# Side-chain edits in a minibinder against Xylella fastidiosa single-stranded DNA-binding protein

Target, the SSB domain: INKVILVGNLGNDPDIKYTQGGMTITTISLATTSVRKDKDGNTQERTEWHRVKFFGKLGEIAGEYLRKGSQCYIEGSIRYDKFTGQDGQERYVTEIVADEMQMLG

Starting binder, 66 residues: SEEMMARILLRMIEEVLRELKKVSPDMARRFRRALKRTDKRSAESLRNLYEDLYEVYEFYAFKANQ

Modelled complex:
Amino acid sequence: INKVILVGNLGNDPDIKYTQGGMTITTISLATTSVRKDKDGNTQERTEWHRVKFFGKLGEIAGEYLRKGSQCYIEGSIRYDKFTGQDGQERYVTEIVADEMQMLG
Amino acid sequence: SEEMMARILLRMIEEVLRELKKVSPDMARRFRRALKRTDKRSAESLRNLYEDLYEVYEFYAFKANQ
Repeated sequence: INKVILVGNLGNDPDIKYTQGGMTITTISLATTSVRKDKDGNTQERTEWHRVKFFGKLGEIAGEYLRKGSQCYIEGSIRYDKFTGQDGQERYVTEIVADEMQMLG
Repeated sequence: SEEMMARILLRMIEEVLRELKKVSPDMARRFRRALKRTDKRSAESLRNLYEDLYEVYEFYAFKANQ
């Protein structure tokens, strides 16, 4: 089983790519914040950033309706990718390939 | 040279099209039509097509392995 569920807010407007094959690919940066108390009772917040990609029809919808600050629910799968930077270094990225998106709020 | 890079990119595109056909014949046909519209002497145009094609192929390959 490879299932990821996220609820969070967009950090930027979506990046929309209209590929030459007719498929739309939309990419967002999604923030999730968790809250916990430390051993002294103080509230600590941790924000994690997720790279989420939407393909096809879902990509069209995500690109049309989501904006910086939009809150959404994401269901998808985690994927790991590798690329070479301008300095020749290999870099590893983690992506969420969305199967479902619901706007919230 | 640009001619050499364009030939390399074209070979790479044909290889990905073969693999994409295995997982999405319809999308492979769409990208083959896009290739027909592409200036095959332009390395920039072929690189742009390759990048689109590879990203779409990765999506289908990933879904096929779920």

The site comprised a target loop bearing Gln20 and Gly21 and the adjoining strands, where nonpolar Met23, Ile25, Phe55 and Val97 lay among charged residues. The binder's second helix met the loop, and its third ran from the loop across the strands. All structures and binding effects described here were predicted by computation, and none was measured. Each variant was made from and compared with the current lead, initially the starting binder.

## Asp52 to Thr

Changing binder Asp52 to Thr lowered predicted affinity. From the third helix, the aspartate had formed a salt bridge with target Lys17, contacted Thr19 and hydrogen-bonded to the Gln20 backbone. The variant could not be placed reliably, but a neutral threonine would be unable to supply that salt bridge.

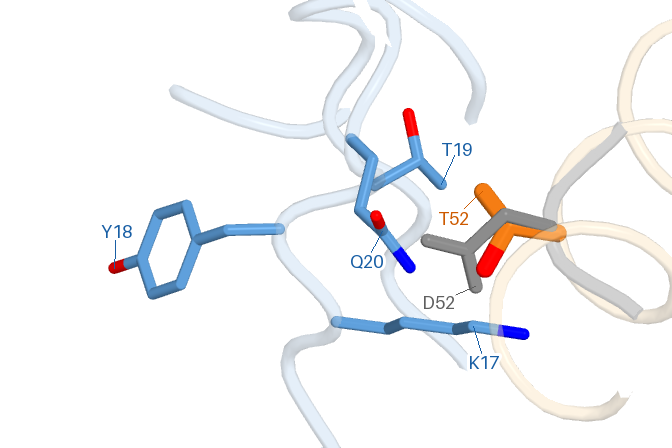
Asp52 to Thr overlaid on the lead's pose, with the old side chain gray, the new one orange and target Lys17, Tyr18, Thr19 and Gln20 blue. Throughout, dashed lines are the polar contacts of just the one model drawn; the text counts only contacts that most of the models share.

## Phe59 to Val

The Phe59 to Val variant scored below the current lead. This third-helix ring had rested against target Met23, Phe55 and Val97. Valine is also nonpolar but was probably too short to span that patch, although its own contacts remained uncertain.

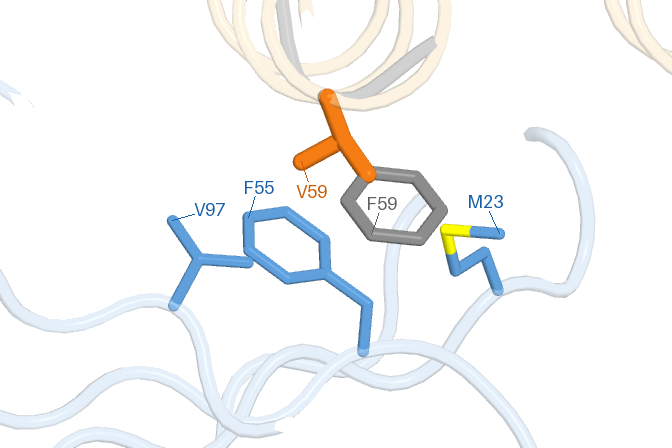
Phe59 to Val overlaid on the lead's pose, with target Met23, Phe55 and Val97.

## Val56 to Lys

Predicted affinity fell with Val56 to Lys. The valine, on the binder's third helix, had made a nonpolar contact with target Met23. No dependable binding arrangement emerged for the variant, and a long, charged side chain plausibly fitted poorly against the methionine.

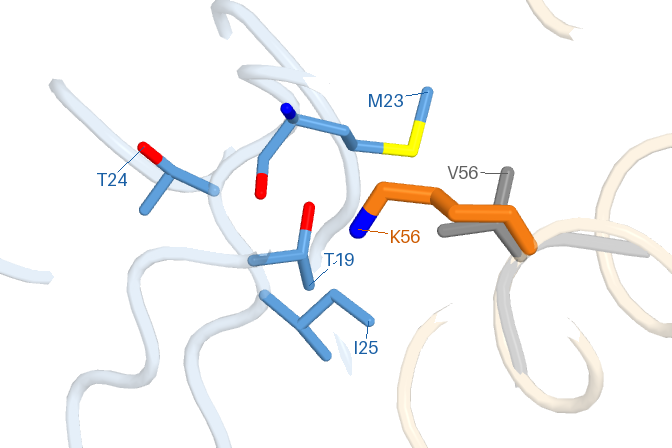
Val56 to Lys superimposed on the lead's pose, with target Thr19, Met23, Thr24 and Ile25.

## Asp52 to His

Asp52 to His gave lower predicted affinity and left the binder's placement unresolved. Histidine can form hydrogen bonds, but it is bulkier than aspartate and has no negative charge to pair with target Lys17. Together with the threonine result, this suggested that polarity alone could not replace the carboxylate.

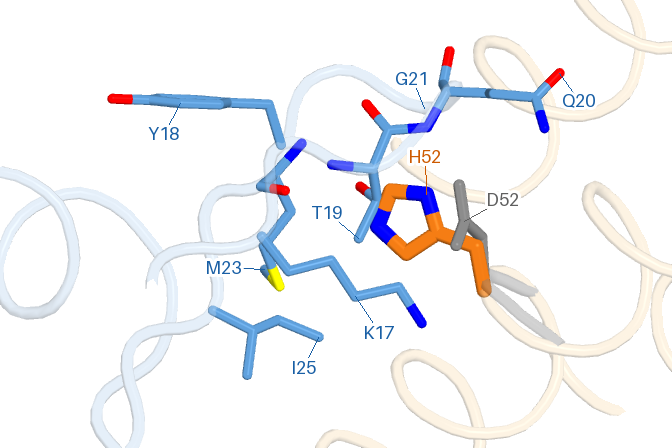
Asp52 to His overlaid on the lead's pose, with target Lys17, Tyr18, Thr19, Gln20, Gly21, Met23 and Ile25.

## Phe31 to Met

With Phe31 to Met, the binder scored below the current lead. The second-helix phenylalanine had lain against target Gly21, where the absence of a side chain lets a flat ring approach the backbone. Flexible methionine may have covered this surface less well, though the modelled complex was too uncertain to show it.

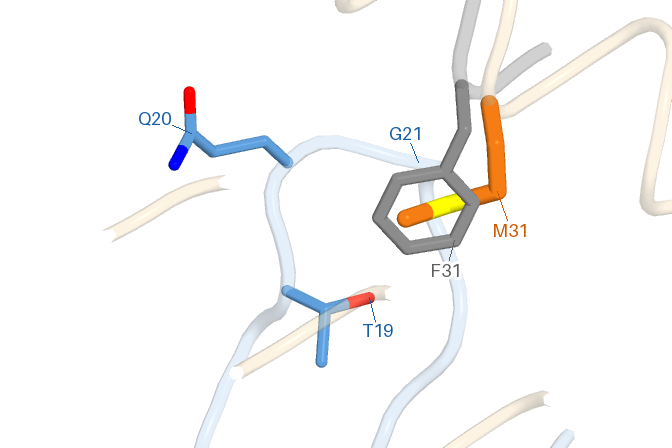
Phe31 to Met beside target Thr19, Gln20 and Gly21.

## Phe31 to Trp

Phe31 to Trp also lowered predicted affinity, and its contacts could not be assigned with confidence. Aromatic character alone was apparently insufficient opposite target Gly21. The larger indole may have crowded a loop that accommodated a phenyl ring.

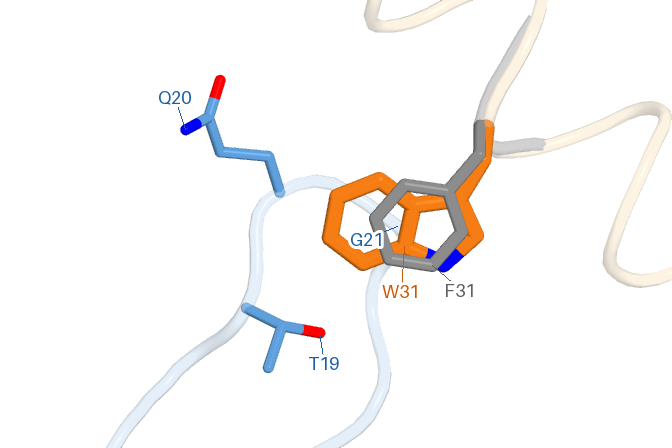
Phe31 to Trp superimposed on the lead's pose, with target Thr19, Gln20 and Gly21.

## Phe31 to Ile and Glu51 to Tyr

Combining Phe31 to Ile with Glu51 to Tyr produced a variant that scored below the current lead. A branched side chain replaced the ring facing target Gly21, while binder Glu51, on the third helix, had only grazed target Lys17. Loss of the ring would fit the other results at position 31, but neither edit was tested alone and no reliable complex was obtained.

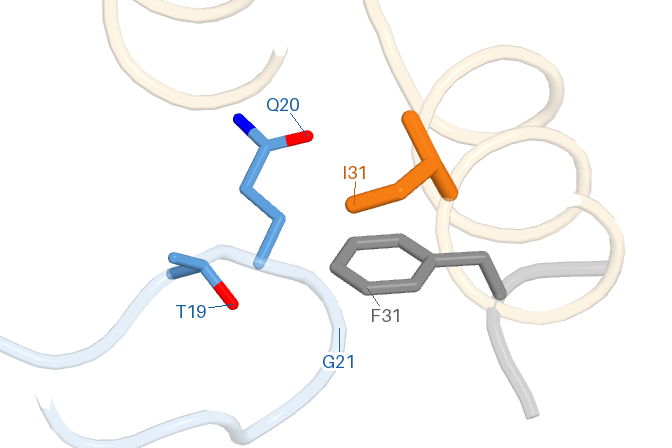
Phe31 to Ile beside target Thr19, Gln20 and Gly21.

## Glu55 to Tyr

Predicted affinity was lower after Glu55 to Tyr. This third-helix glutamate had formed salt bridges with target Lys17 and Lys53 while leaning on Ile25. Where the tyrosine would settle was unclear, but any added nonpolar contact apparently failed to repay the lost charge pairing.

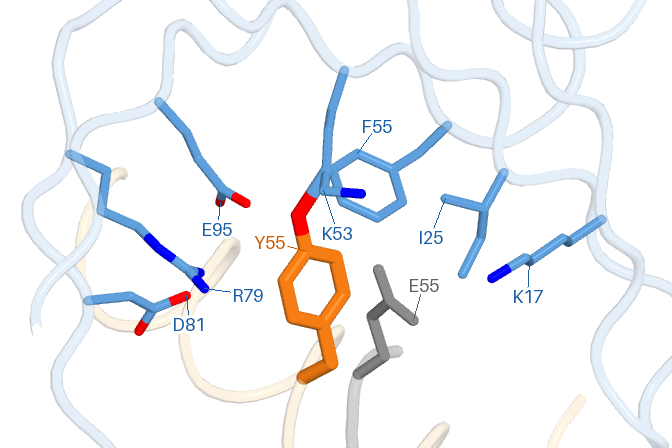
Glu55 to Tyr among target Lys17, Ile25, Lys53, Phe55, Arg79, Asp81 and Glu95.

## Asn48 to Ser

Asn48 to Ser raised predicted affinity, and this variant became the current lead. The third-helix asparagine had scarcely reached target Gln20, whereas serine hydrogen-bonded to it through both backbone and side chain. Binder Asp52 also gained a hydrogen bond to Gln20. The shorter polar side chain probably let the glutamine settle between these binder residues.

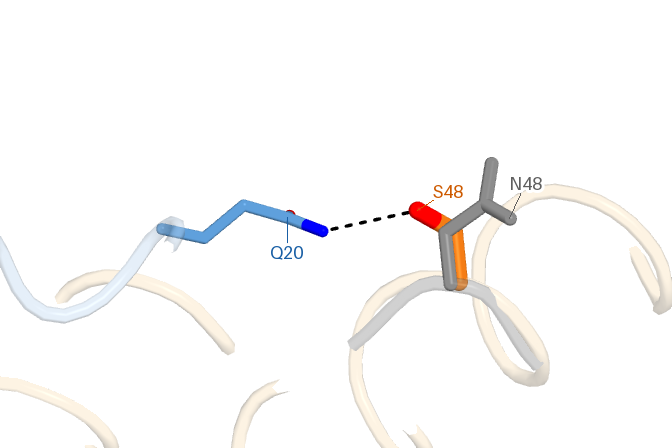
Asn48 to Ser beside target Gln20.

## Glu55 to Lys

The Glu55 to Lys variant scored far below the current lead, which now carried Ser48. The edit reversed the charge that had paired with target Lys17 and Lys53. Repulsion among the lysines was a likely cause, although there was no trustworthy structure to confirm it.

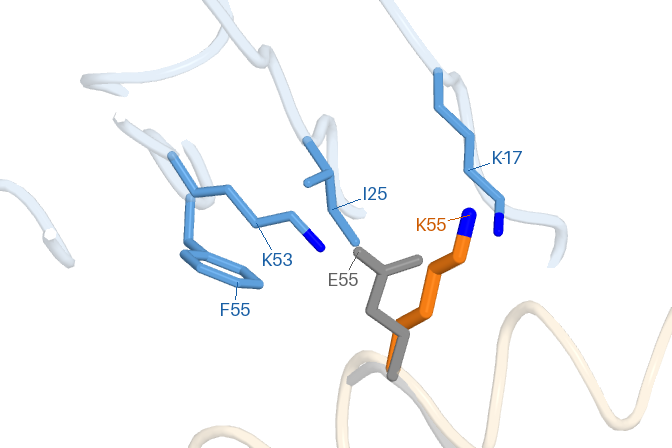
Glu55 to Lys overlaid on the lead's pose, with target Lys17, Ile25, Lys53 and Phe55.

## Phe31 to Val and Glu55 to Asp

Together, Phe31 to Val and Glu55 to Asp gave far lower predicted affinity and no well-defined binding mode. Valine removed the ring over target Gly21. Aspartate kept the negative charge but, being one methylene shorter, may have reached target Lys17, Lys53 and Ile25 less easily. Either edit or both could have been responsible.

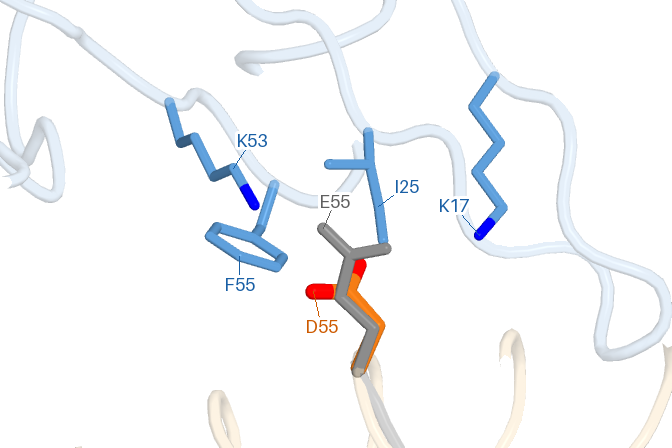
Glu55 to Asp superimposed on the lead's pose, with target Lys17, Ile25, Lys53 and Phe55.

## Glu58 to Lys and Phe59 to Tyr

The variant carrying Glu58 to Lys and Phe59 to Tyr scored above the current lead and replaced it. On the third helix, Glu58 had sat near the like charge of target Asp81, whereas lysine lay against that aspartate and formed a salt bridge. Binder Tyr59 kept the ring contacts with target Met23, Phe55 and Val97, while binder Glu55 lost its salt bridge to target Lys17. Turning repulsion into attraction was a plausible source of the gain, but the edits were not separated.

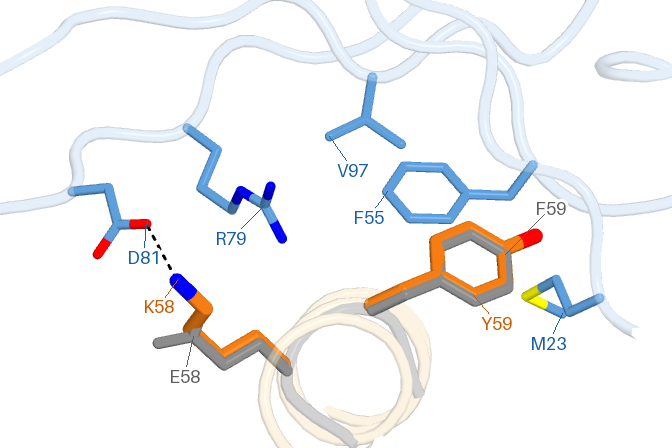
Glu58 to Lys and Phe59 to Tyr with target Met23, Phe55, Arg79, Asp81 and Val97.

## Ala34 to Val

Ala34 to Val left predicted affinity essentially unchanged and was not carried forward. Either side chain touched target Gln20 from the second helix. With valine, binder Arg30 lost contact with target Gly21, and binder Leu49 with target Gln20, so any benefit of the added bulk may have been offset nearby.

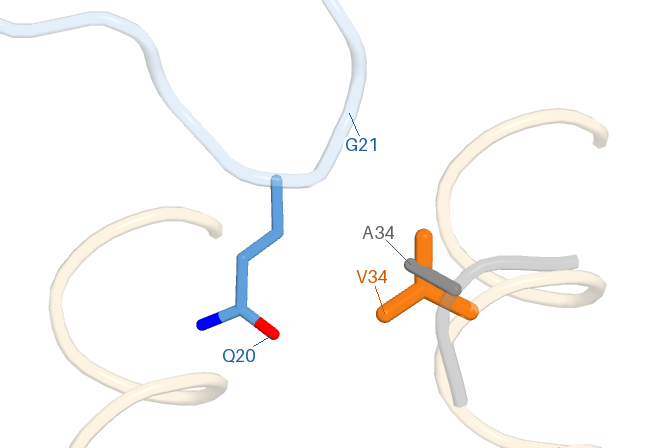
Ala34 to Val beside target Gln20 and Gly21.

## Ile8 to Arg and Tyr60 to Phe

Predicted affinity was far higher with Ile8 to Arg and Tyr60 to Phe, and both entered the current lead. Position 8, on the first helix, had no consistent target contact before or after. Position 60, on the third, met target Met23 with either ring, and binder Phe62 lost a contact with target Ile78. These contacts did not explain the gain. Removing a hydroxyl may have suited the methionine's surroundings, or arginine may have favored the binder's own fold, but neither effect was isolated.

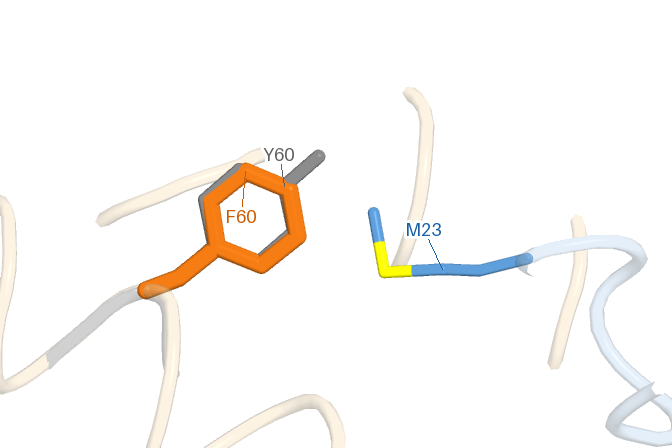
Tyr60 to Phe beside target Met23.

## Lys58 to Asn and Phe62 to Asn

Pairing Lys58 to Asn with Phe62 to Asn left the binder scoring far below the current lead. Lys58 had formed the salt bridge to target Asp81, and Phe62, late in the third helix, had covered target Ser77, Arg79 and Val97. The variant's position on the target was uncertain. Small, neutral asparagines could supply neither the charge nor the broad ring surface, and either loss may have dominated.

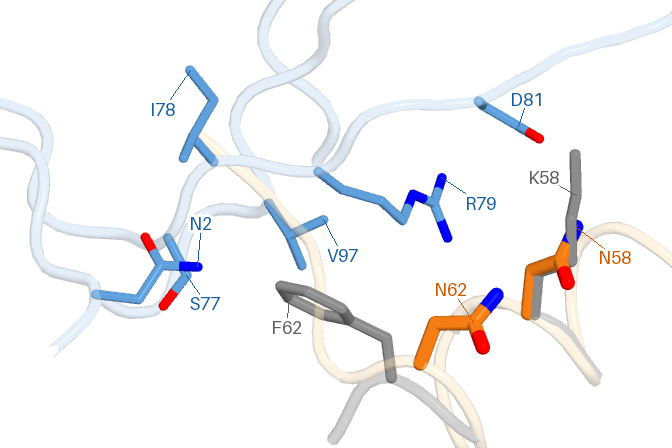
Lys58 to Asn and Phe62 to Asn overlaid on the lead's pose, with target Asn2, Ser77, Ile78, Arg79, Asp81 and Val97.

## Phe62 to Tyr

Phe62 to Tyr lowered predicted affinity and was not retained. Tyrosine stayed against target Ser77 and Arg79 and added hydrogen bonds to Asn2 and the Ile78 backbone, but it no longer touched Val97. Binder Lys58 also came close to the like charge of target Arg79. The new hydrogen bonds apparently did not compensate for these changes and the cost of taking a hydroxyl out of water.

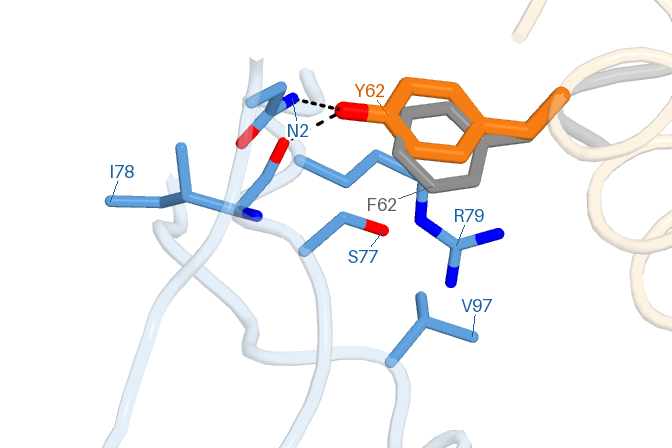
Phe62 to Tyr with target Asn2, Ser77, Ile78, Arg79 and Val97.

## The final design

The best variant of the series carried Ile8 to Arg, Asn48 to Ser, Glu58 to Lys, Phe59 to Tyr and Tyr60 to Phe. It scored far above the starting binder, and its interface was predicted with confidence.

Final binder: SEEMMARRLLRMIEEVLRELKKVSPDMARRFRRALKRTDKRSAESLRSLYEDLYEVYKYFAFKANQ

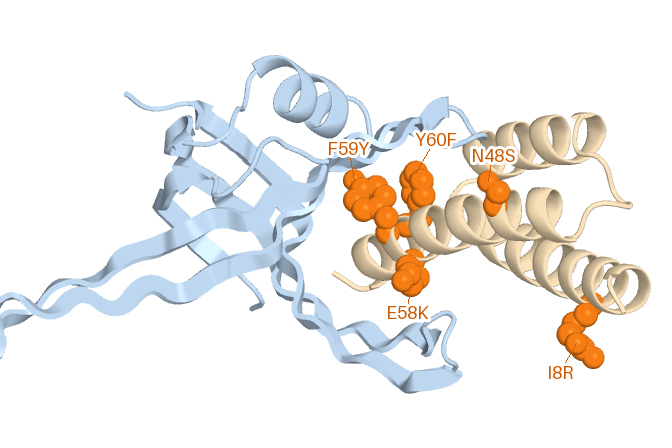
The final complex, with the target pale blue, the binder pale orange and side chains that differ from the start as orange spheres.

## What the predictions favored

At the target's Gln20 and Gly21 loop, the predictions favored binder Phe31 against the glycine, with Ser48 and Asp52 hydrogen-bonding to the glutamine. Binder position 34 accepted alanine or valine. Along the strands they favored complementary charges: binder Asp52 with target Lys17, binder Glu55 with target Lys53 and Arg79 (despite nearby target Glu95), and, on the evidence of paired edits, binder Lys58 with target Asp81. The target's nonpolar patch of Met23, Phe55 and Val97 was best covered by compact Val56 and the rings of Tyr59, Phe60 and Phe62 on the binder.

The predictions argued against removing the binder's negative charge at 52 or 55, and especially against reversing it at 55. They also disfavored lysine at 56, a small side chain at 59, and a more flexible or larger one at 31. At 62 they preferred phenylalanine's nonpolar contact even when tyrosine offered additional hydrogen bonds.